# Tuning an antibody Fv against a DUF3795 domain-containing protein

The target was a DUF3795 domain-containing protein, possibly one domain of it. The site was a largely helical surface with adjoining loops, mixing many charged side chains with a few hydrophobic ones.

Target sequence: MSRISNNLVAPCGMNCGICQAYLRKENKCPGCFSGRKVNGEPIKCGRRLCKERKGDFCFECDKFPCDSIKRLDKRYREKYGMSEIENLEYIRDCGIEKFVKHEQKKWQSDKGTLCVQDKKYYK

Starting antibody Fv: VH: EVQLVESGGGLVQPGGSLRLSCAASGFTESIQLMHWVRQAPGKGLEWVARIKFQAGRTRYADSVKGRFTISADTSKNTAYLQMNSLRAEDTAVYYCARVDTEEPGGGGAFDYWGQGTLVTVSS VL: DIQMTQSPSSLSASVGDRVTITCRASQDIILATRQRLAWYQQKPGKAPKLLIYWADKLESGVPSRFSGSGSGTDFTLTISSLQPEDFATYYCQQYYSNYLTFGQGTKVEIK

The predicted pose of the binder on its target:
């Protein structure tokens, strides 16, 4: 079981370590910051590639919270019970290291990593 | 004991400069954010600037943008406010403040304030 | 910029009175599921003291006679039974965006 780490936290506040695309055995997404390719191409994402952001995370943008992040956040809250905006605020206020430890406790256990989309454990 | 202590206030002529300091002590966790808030005599509170310590990312109120620079020395848990091109309307008590809640990402409100330091801009 | 407007600017009240102060934001300040609004008390010559965050959550150590309510753009601070130590100026503050703003303040004076 891979531990959730700093480089699995996307600029939008998504914890890629709990994403089905990262956890699955086939066609794995490598995360936004990993630099590794899956099937030869990095995943394109408007928030990862956003030119208005002045740092690693969307809370560093002058326009935060923009419509793009609010739409993503609304979808995840309604479908999966998880908020990227709250993750971003956690990182902003408490630091990335504390956020990652919190996410490890919340999503990882002896059963493996709990996937946010399908609620299954992955080892 | 937990403290925020401002220093560097005083009397200065219009067009002059001052540098304020805010030293944090007694906190068990690393400072992530520091803000400056000012209050003109007999007036309300006005947010001035913010810095995220580790990244050095800054935000400024429009009223001070281009004239004030916030910075930090993380090894000393100290934030600074460099105030240039001072005007009479900059006369105020300057407070430093931080968010430090036990709920990660939780308030974003200021639960710790310093005692304030007076800046007077007068001929 | 999100403008915060308090009402009234001042009020006079007696010990034991119920006091209500309102704060209006120029836009909706809910983010995710919570209102990004705080209330502060300030006495002359002192720094502000946090009373309420997330519009309705009481800060640790604040007496239970203080309460907050509201959502969207309209918010209320209530003191259920005014005490002598509650004569002060009260400020609302939004933290919805990276650019923070305060209301103009409400002074609560002894009648």
């Amino acid at each position: 079981m891979s531990r959730i780490s700093n480089n699995l936290v996307a600029p939008c506040g998504m914890n890629c370590g709990i994403c089905q695309a990262y956890l699955r055995k086939e066609n794995k997404c490598p995360g936004c910051f990993s630099g590794r390719k899956v099937n030869g191409e990095p995943i394109k994402c408007g928030r990862r590639l956003c030119k208005e952001r002045k740092g690693d995370f969307c809370f560093e943008c002058d326009k935060f919270p923009c419509d793009s992040i609010k739409r993503l956040d609304k979808r995840y809250r309604e479908k999966y019970g998880m908020s990227e905006i709250e993750n971003l605020e956690y990182i902003r206020d408490c630091g990335i290291e504390k956020f990652v430890k919190h996410e490890q406790k919340k999503w990882q256990s002896d059963k493996g990593t709990l996937c946010v989309q399908d609620k299954k454990y992955y080892k | 004991e937990v403290q925020l202590v401002e220093s560097g206030g005083g009397l200065v002529q219009p067009g002059g400069s001052l540098r304020l300091s805010c030293a944090a002590s007694g906190f068990t966790e690393s400072i992530q954010l520091m803000h400056w808030v000012r209050q003109a005599p007999g007036k309300g509170l006005e947010w001035v600037a913010r810095i995220k310590f580790q990244a050095g990312r800054t935000r400024y109120a429009d009223s001070v943008k281009g004239r004030f620079t916030i910075s930090a020395d993380t090894s000393k848990n100290t934030a600074y406010l460099q105030m240039n091109s001072l005007r009479a309307e900059d006369t105020a008590v300057y407070y430093c403040a931080r968010v430090d809640t036990e709920e990660p990402g939780g308030g974003g409100a200021f639960d710790y304030w310093g005692q304030g330091t007076l800046v007077t801009v007068s001929s | 910029d999100i403008q915060m407007t308090q009402s009234p600017s001042s009020l006079s009240a007696s010990v034991g009175d119920r006091v209500t102060i309102t704060c209006r934001a120029s836009q909706d300040i809910i983010l995710a599921t919570r209102q990004r609004l705080a209330w502060y008390q300030q006495k002359p010559g002192k720094a502000p003291k946090l009373l309420i965050y997330w519009a309705d959550k009481l800060e640790s150590g604040v007496p239970s006679r203080f309460s907050g309510s509201g959502s969207g753009t309209d918010f209320t601070l209530t003191i259920s039974s005014l005490q002598p130590e509650d004569f002060a100026t009260y400020y609302c503050q939004q933290y919805y965006s990276n650019y923070l703003t305060f209301g103009q303040g409400t002074k609560v004076e002894i009648k």

All structures and binding outcomes here were computational estimates, and none was measured. H: and L: mark the antibody's heavy and light chains, and unprefixed residues belong to the target. Numbering runs sequentially along each chain.

## Tyrosine in place of H:Gln32, lysine in place of L:Arg34

H:Gln32, in CDR-H1, rested against Asp93, Cys94 and Gly95, while L:Arg34, in CDR-L1, had no steady partner. Computed binding went down relative to the start. The tyrosine missed Asp93, the lysine only grazed Glu86, and H:Leu33 lost its packing against Arg92. Either change may have unsettled the fit.

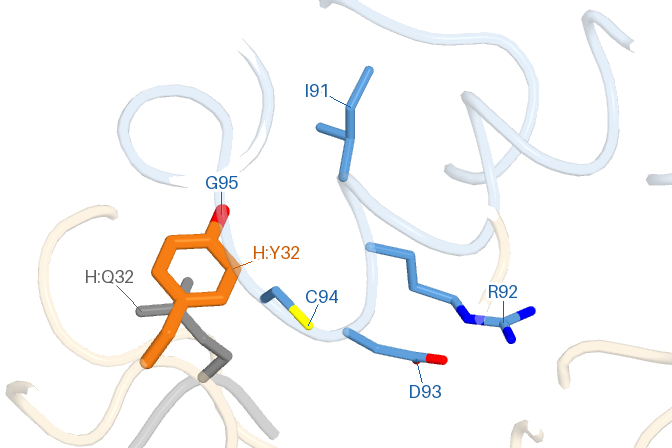
Tyrosine (orange) in place of H:Gln32 (gray), with target residues Ile91 to Gly95 (blue). Throughout, dashed lines are the polar contacts of just the one model drawn; the text follows the consensus of the predictions, so the two can differ.

## Aspartate in place of H:Ile31, alanine in place of H:Leu33

Within CDR-H1, H:Ile31 made no lasting contact, whereas H:Leu33 lay against Arg92 and Asp93. Predicted binding was much weaker than at the start, and the antibody could not be placed reliably. Alanine was perhaps too short to replace leucine's packing.

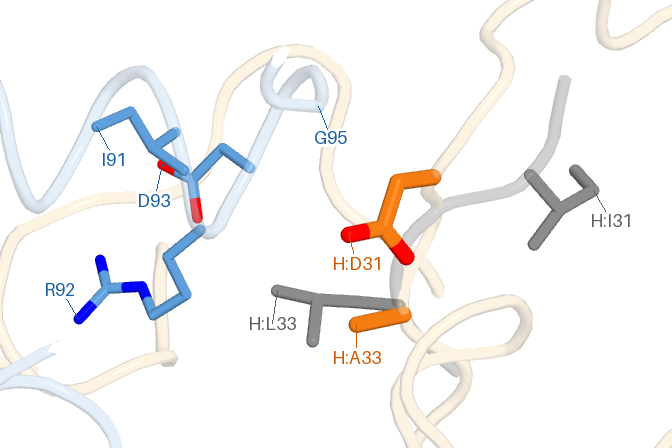
Aspartate and alanine in place of H:Ile31 and H:Leu33, overlaid on the earlier pose near Arg92, Asp93 and Gly95.

## Aspartate in place of H:Ile31, glycine in place of L:Thr33

H:Ile31 lacked a steady partner, and L:Thr33, in CDR-L1, brushed Arg77 and Glu86. The modelled interface improved, and both changes were carried forward in the best design so far.

The aspartate only grazed Cys94 and Gly95, and the glycine Arg77. Elsewhere, H:Gln32 lost its packing, but hydrogen bonds formed from H:Lys52 to the backbone of Ile91 and Arg92, and between H:Thr101 and Lys98. The benefit may therefore have come from the loops settling differently.

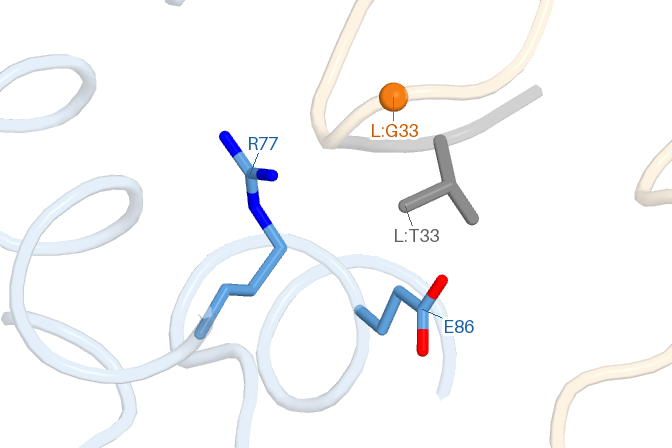
Glycine in place of L:Thr33, near Arg77 and Glu86.

## Tryptophan in place of H:Asp31, leucine in place of L:Tyr96

H:Asp31 skimmed Cys94 and Gly95, and L:Tyr96, in CDR-L3, lay against Pro65. This variant came out far behind in the prediction, with no dependable binding geometry. Aromatic rings pack well against proline, so losing tyrosine may have hurt, as may tryptophan's bulk.

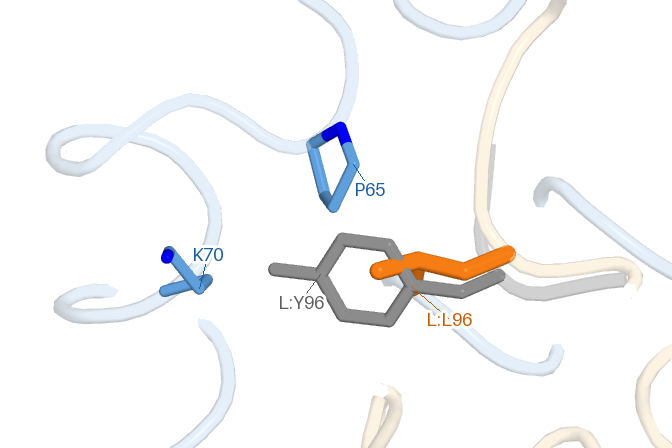
Leucine in place of L:Tyr96, overlaid on the earlier pose near Pro65 and Lys70.

## Phenylalanine in place of H:Glu29, methionine in place of L:Tyr96

H:Glu29, in CDR-H1, touched Cys94 and formed a salt bridge with Lys98, while L:Tyr96 met Pro65. Computed binding fell sharply. Phenylalanine found no steady partner, and methionine scarcely reached Pro65 and Lys70. The lost charge pair and ring packing were both plausible causes.

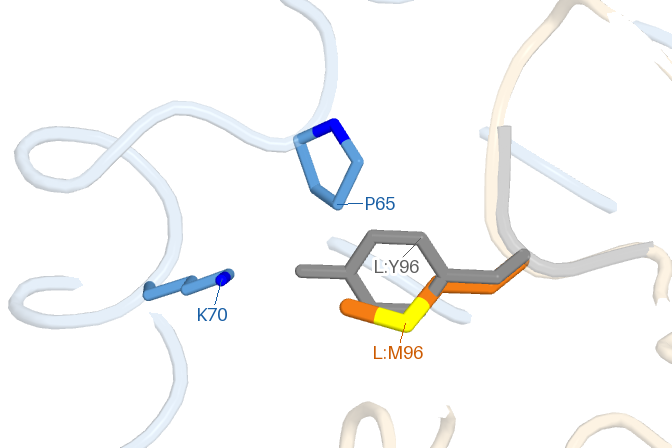
Methionine in place of L:Tyr96, near Pro65 and Lys70.

## Asparagine in place of H:Asp31, alanine in place of H:Glu102

H:Asp31 lightly touched Cys94 and Gly95, and H:Glu102, in CDR-H3, formed a salt bridge with Lys98. Predicted binding was reduced. Asparagine settled against Gly95 and alanine's backbone hydrogen-bonded to Tyr90, but these gains apparently did not offset losing the salt bridge and H:Thr101's bonds to Lys98.

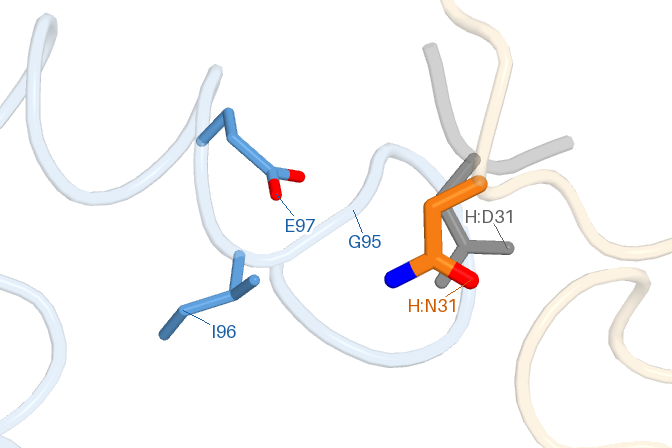
Asparagine in place of H:Asp31, near Gly95, Ile96 and Glu97.

## Threonine in place of L:Leu31, leucine in place of L:Arg36

In CDR-L1, L:Leu31 nestled against Pro65, Lys70 and Ile85, and L:Arg36 paired with Glu89. The modelled interface deteriorated badly, leaving the antibody's placement uncertain. Uncharged leucine could not keep the salt bridge, which probably contributed.

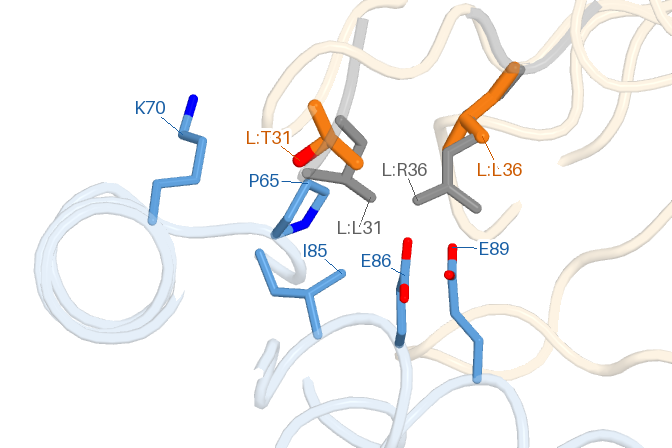
Threonine and leucine in place of L:Leu31 and L:Arg36, overlaid on the earlier pose near Pro65, Ile85 and Glu89.

## Aspartate in place of both L:Ala32 and L:Tyr96

L:Ala32, in CDR-L1, sat against Ile85, and L:Tyr96 against Pro65. Predicted binding was far weaker, and no reliable complex emerged. Carboxylates likely suited neither nonpolar contact, particularly with acidic Glu86 nearby.

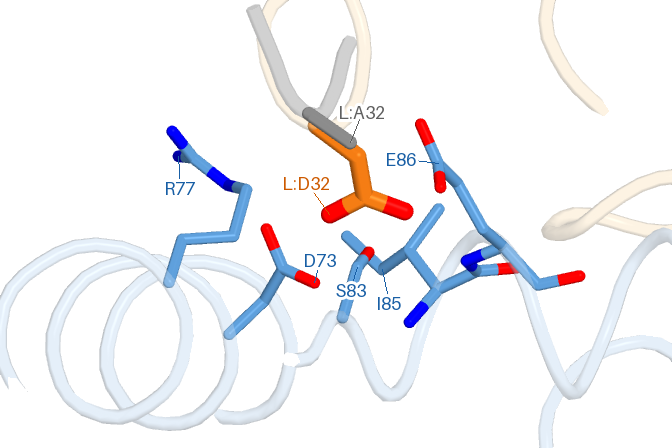
Aspartate in place of L:Ala32, overlaid on the earlier pose near Asp73, Ile85 and Glu86.

## Asparagine in place of H:Lys52, serine in place of H:Thr101

H:Lys52, in CDR-H2, hydrogen-bonded to the backbone of Ile91 and Arg92. H:Thr101, in CDR-H3, touched Cys94 and bonded to Lys98. Computed binding went down. Asparagine, probably too short for those backbone bonds, merely brushed Arg92. Serine kept both partners but lost the backbone bond to Lys98, and H:Glu29's salt bridge also disappeared.

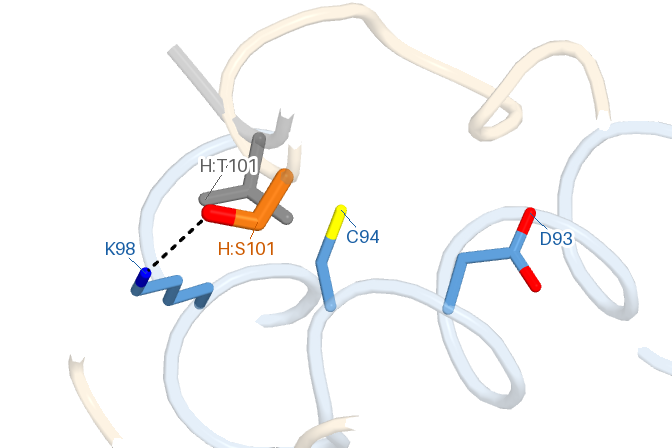
Serine in place of H:Thr101, near Asp93, Cys94 and Lys98.

## Valine in place of L:Leu31, glutamate in place of L:Arg34

L:Leu31 contacted Pro65, Lys70 and Ile85, and in the best design so far L:Arg34 formed a salt bridge with Glu86. The variant fell far behind in the prediction and could not be positioned with confidence. Reversing the charge may have turned attraction to Glu86 into repulsion.

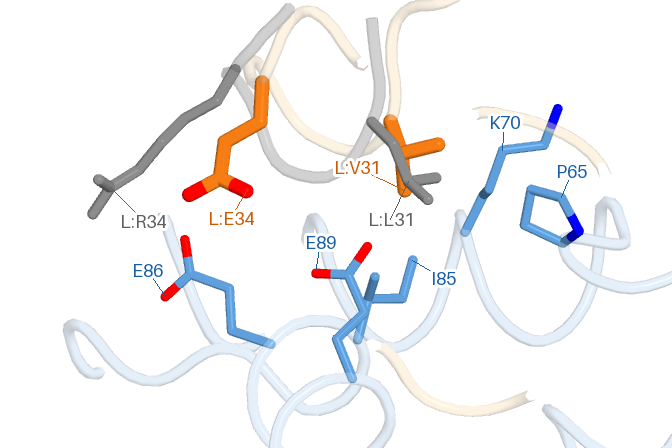
Valine and glutamate in place of L:Leu31 and L:Arg34, overlaid on the earlier pose near Pro65, Ile85 and Glu86.

## Glutamate in place of L:Leu31, tyrosine in place of L:Ala32

Both original residues leaned on Ile85, with L:Leu31 also reaching Pro65 and Lys70. Predicted binding was greatly reduced, with no trustworthy arrangement of the complex. Added charge and bulk may have been hard to accommodate beside Ile85.

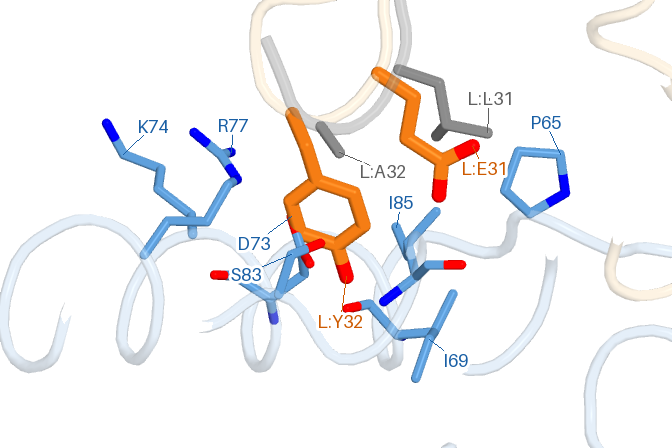
Glutamate and tyrosine in place of L:Leu31 and L:Ala32, overlaid on the earlier pose near Pro65, Asp73 and Ile85.

## Valine in place of H:Thr28, threonine in place of L:Asn98

H:Thr28, in CDR-H1, skimmed Lys98, while L:Asn98, in CDR-L3, hydrogen-bonded to the backbone of Phe59 and Cys61. The modelled interface deteriorated. Valine had no lasting partner, the new threonine only brushed Cys61 and Phe64, and H:Thr101 lost a bond to Lys98. Asparagine's longer amide side chain probably reached the target backbone better.

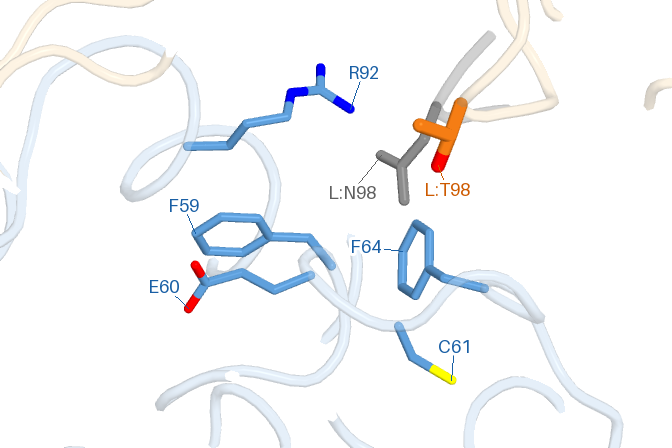
Threonine in place of L:Asn98, near Phe59, Cys61 and Phe64.

## Aspartate in place of H:Glu29, tryptophan in place of L:Ser97

H:Glu29 touched Cys94 and paired with Lys98, while L:Ser97, in CDR-L3, grazed Phe64. Computed binding dropped steeply, and the binding geometry was unresolved. The shorter acid may have reached Lys98 poorly, or tryptophan may have crowded the target loop.

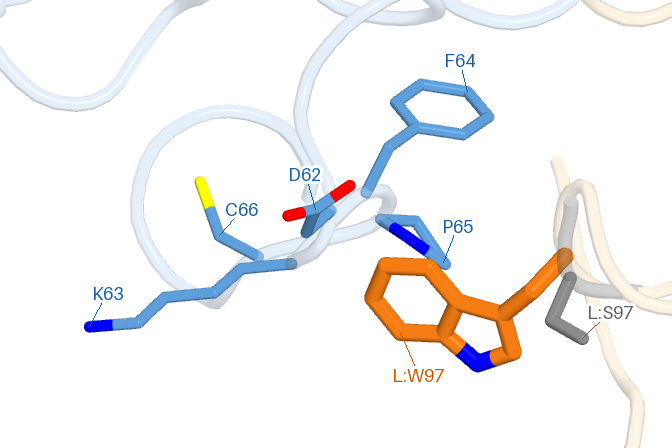
Tryptophan in place of L:Ser97, overlaid on the earlier pose near Asp62, Phe64 and Pro65.

## Isoleucine in place of L:Leu31, tryptophan in place of L:Tyr99

L:Leu31 rested against Pro65, Lys70 and Ile85, and L:Tyr99, in CDR-L3, hydrogen-bonded to Asp62. Predicted binding was much weaker. Isoleucine retained Pro65 and Ile85 but not Lys70, tryptophan scarcely met Asp62, and L:Ala32 shifted from Ile85 to Glu86. Losing tyrosine's hydrogen bond may have contributed.

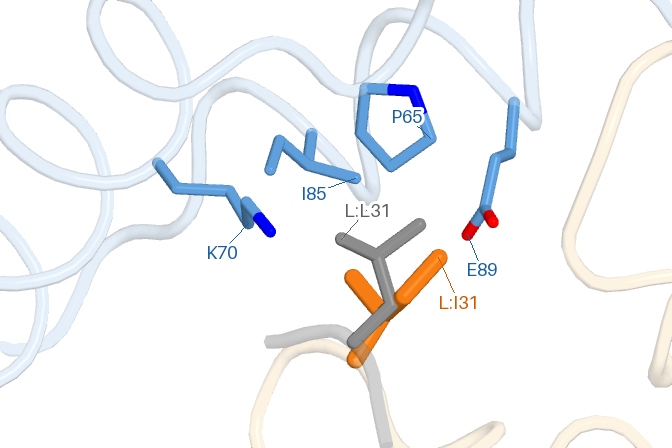
Isoleucine in place of L:Leu31, near Pro65, Lys70 and Ile85.

## Asparagine in place of H:Glu103, serine in place of L:Leu31

H:Glu103, in CDR-H3, had no steady partner, while L:Leu31 touched Pro65, Lys70 and Ile85. Computed binding went up, and both changes were kept. Asparagine also found no partner, serine merely grazed Pro65, Ile85 and Glu89, and L:Tyr99 regained packing against Asp62. These contacts did not clearly explain the gain.

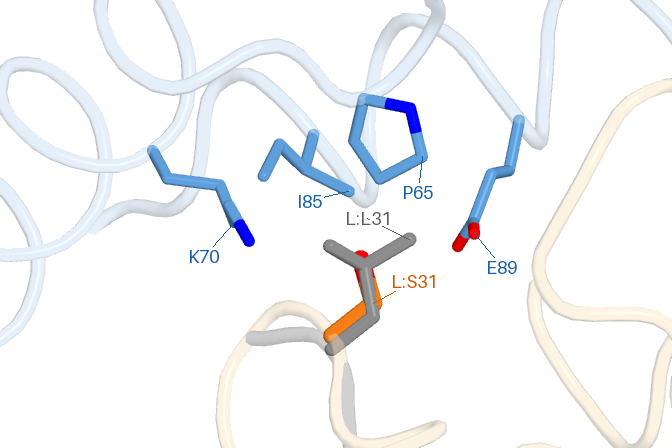
Serine in place of L:Leu31, near Pro65, Ile85 and Glu89.

## The final design

The best design overall carried aspartate in place of H:Ile31, asparagine in place of H:Glu103, serine in place of L:Leu31 and glycine in place of L:Thr33. Its predicted binding was far stronger than at the start, with a confidently modelled interface.

Final antibody Fv: VH: EVQLVESGGGLVQPGGSLRLSCAASGFTESDQLMHWVRQAPGKGLEWVARIKFQAGRTRYADSVKGRFTISADTSKNTAYLQMNSLRAEDTAVYYCARVDTENPGGGGAFDYWGQGTLVTVSS VL: DIQMTQSPSSLSASVGDRVTITCRASQDIISAGRQRLAWYQQKPGKAPKLLIYWADKLESGVPSRFSGSGSGTDFTLTISSLQPEDFATYYCQQYYSNYLTFGQGTKVEIK

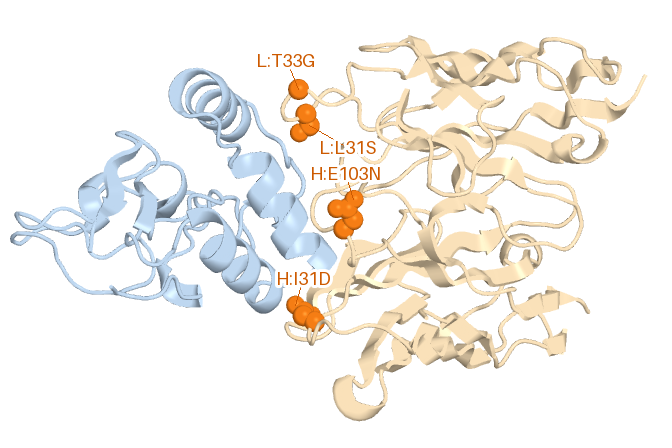
The final complex, with the target pale blue, the antibody pale orange and the changed side chains as orange spheres.

## What this target wants from a binder

Because changes came in pairs, preferences at single positions remained inferences. The predictions favored complementary charges: glutamates at H:29 and H:102 near Lys98, and arginines at L:34 and L:36 near Glu86 and Glu89, although only the H:29 and L:36 salt bridges persisted in the final model. H:Arg57 and H:Arg59 paired with Glu60 and Asp62 but were never varied.

They also favored hydrogen bonds from H:Lys52 and L:Asn98 to the target backbone, from H:Thr101 to Lys98 and from L:Tyr99 to Asp62. Packing came from leucine at H:33 against Arg92, a small nonpolar residue at L:32 against Ile85, and an aromatic ring at L:96 against Pro65.

Variants that shortened these side chains, removed or reversed their charges, or introduced bulky aromatics came out behind in the prediction. The retained changes were small or polar residues that made little direct contact and left those anchors in place.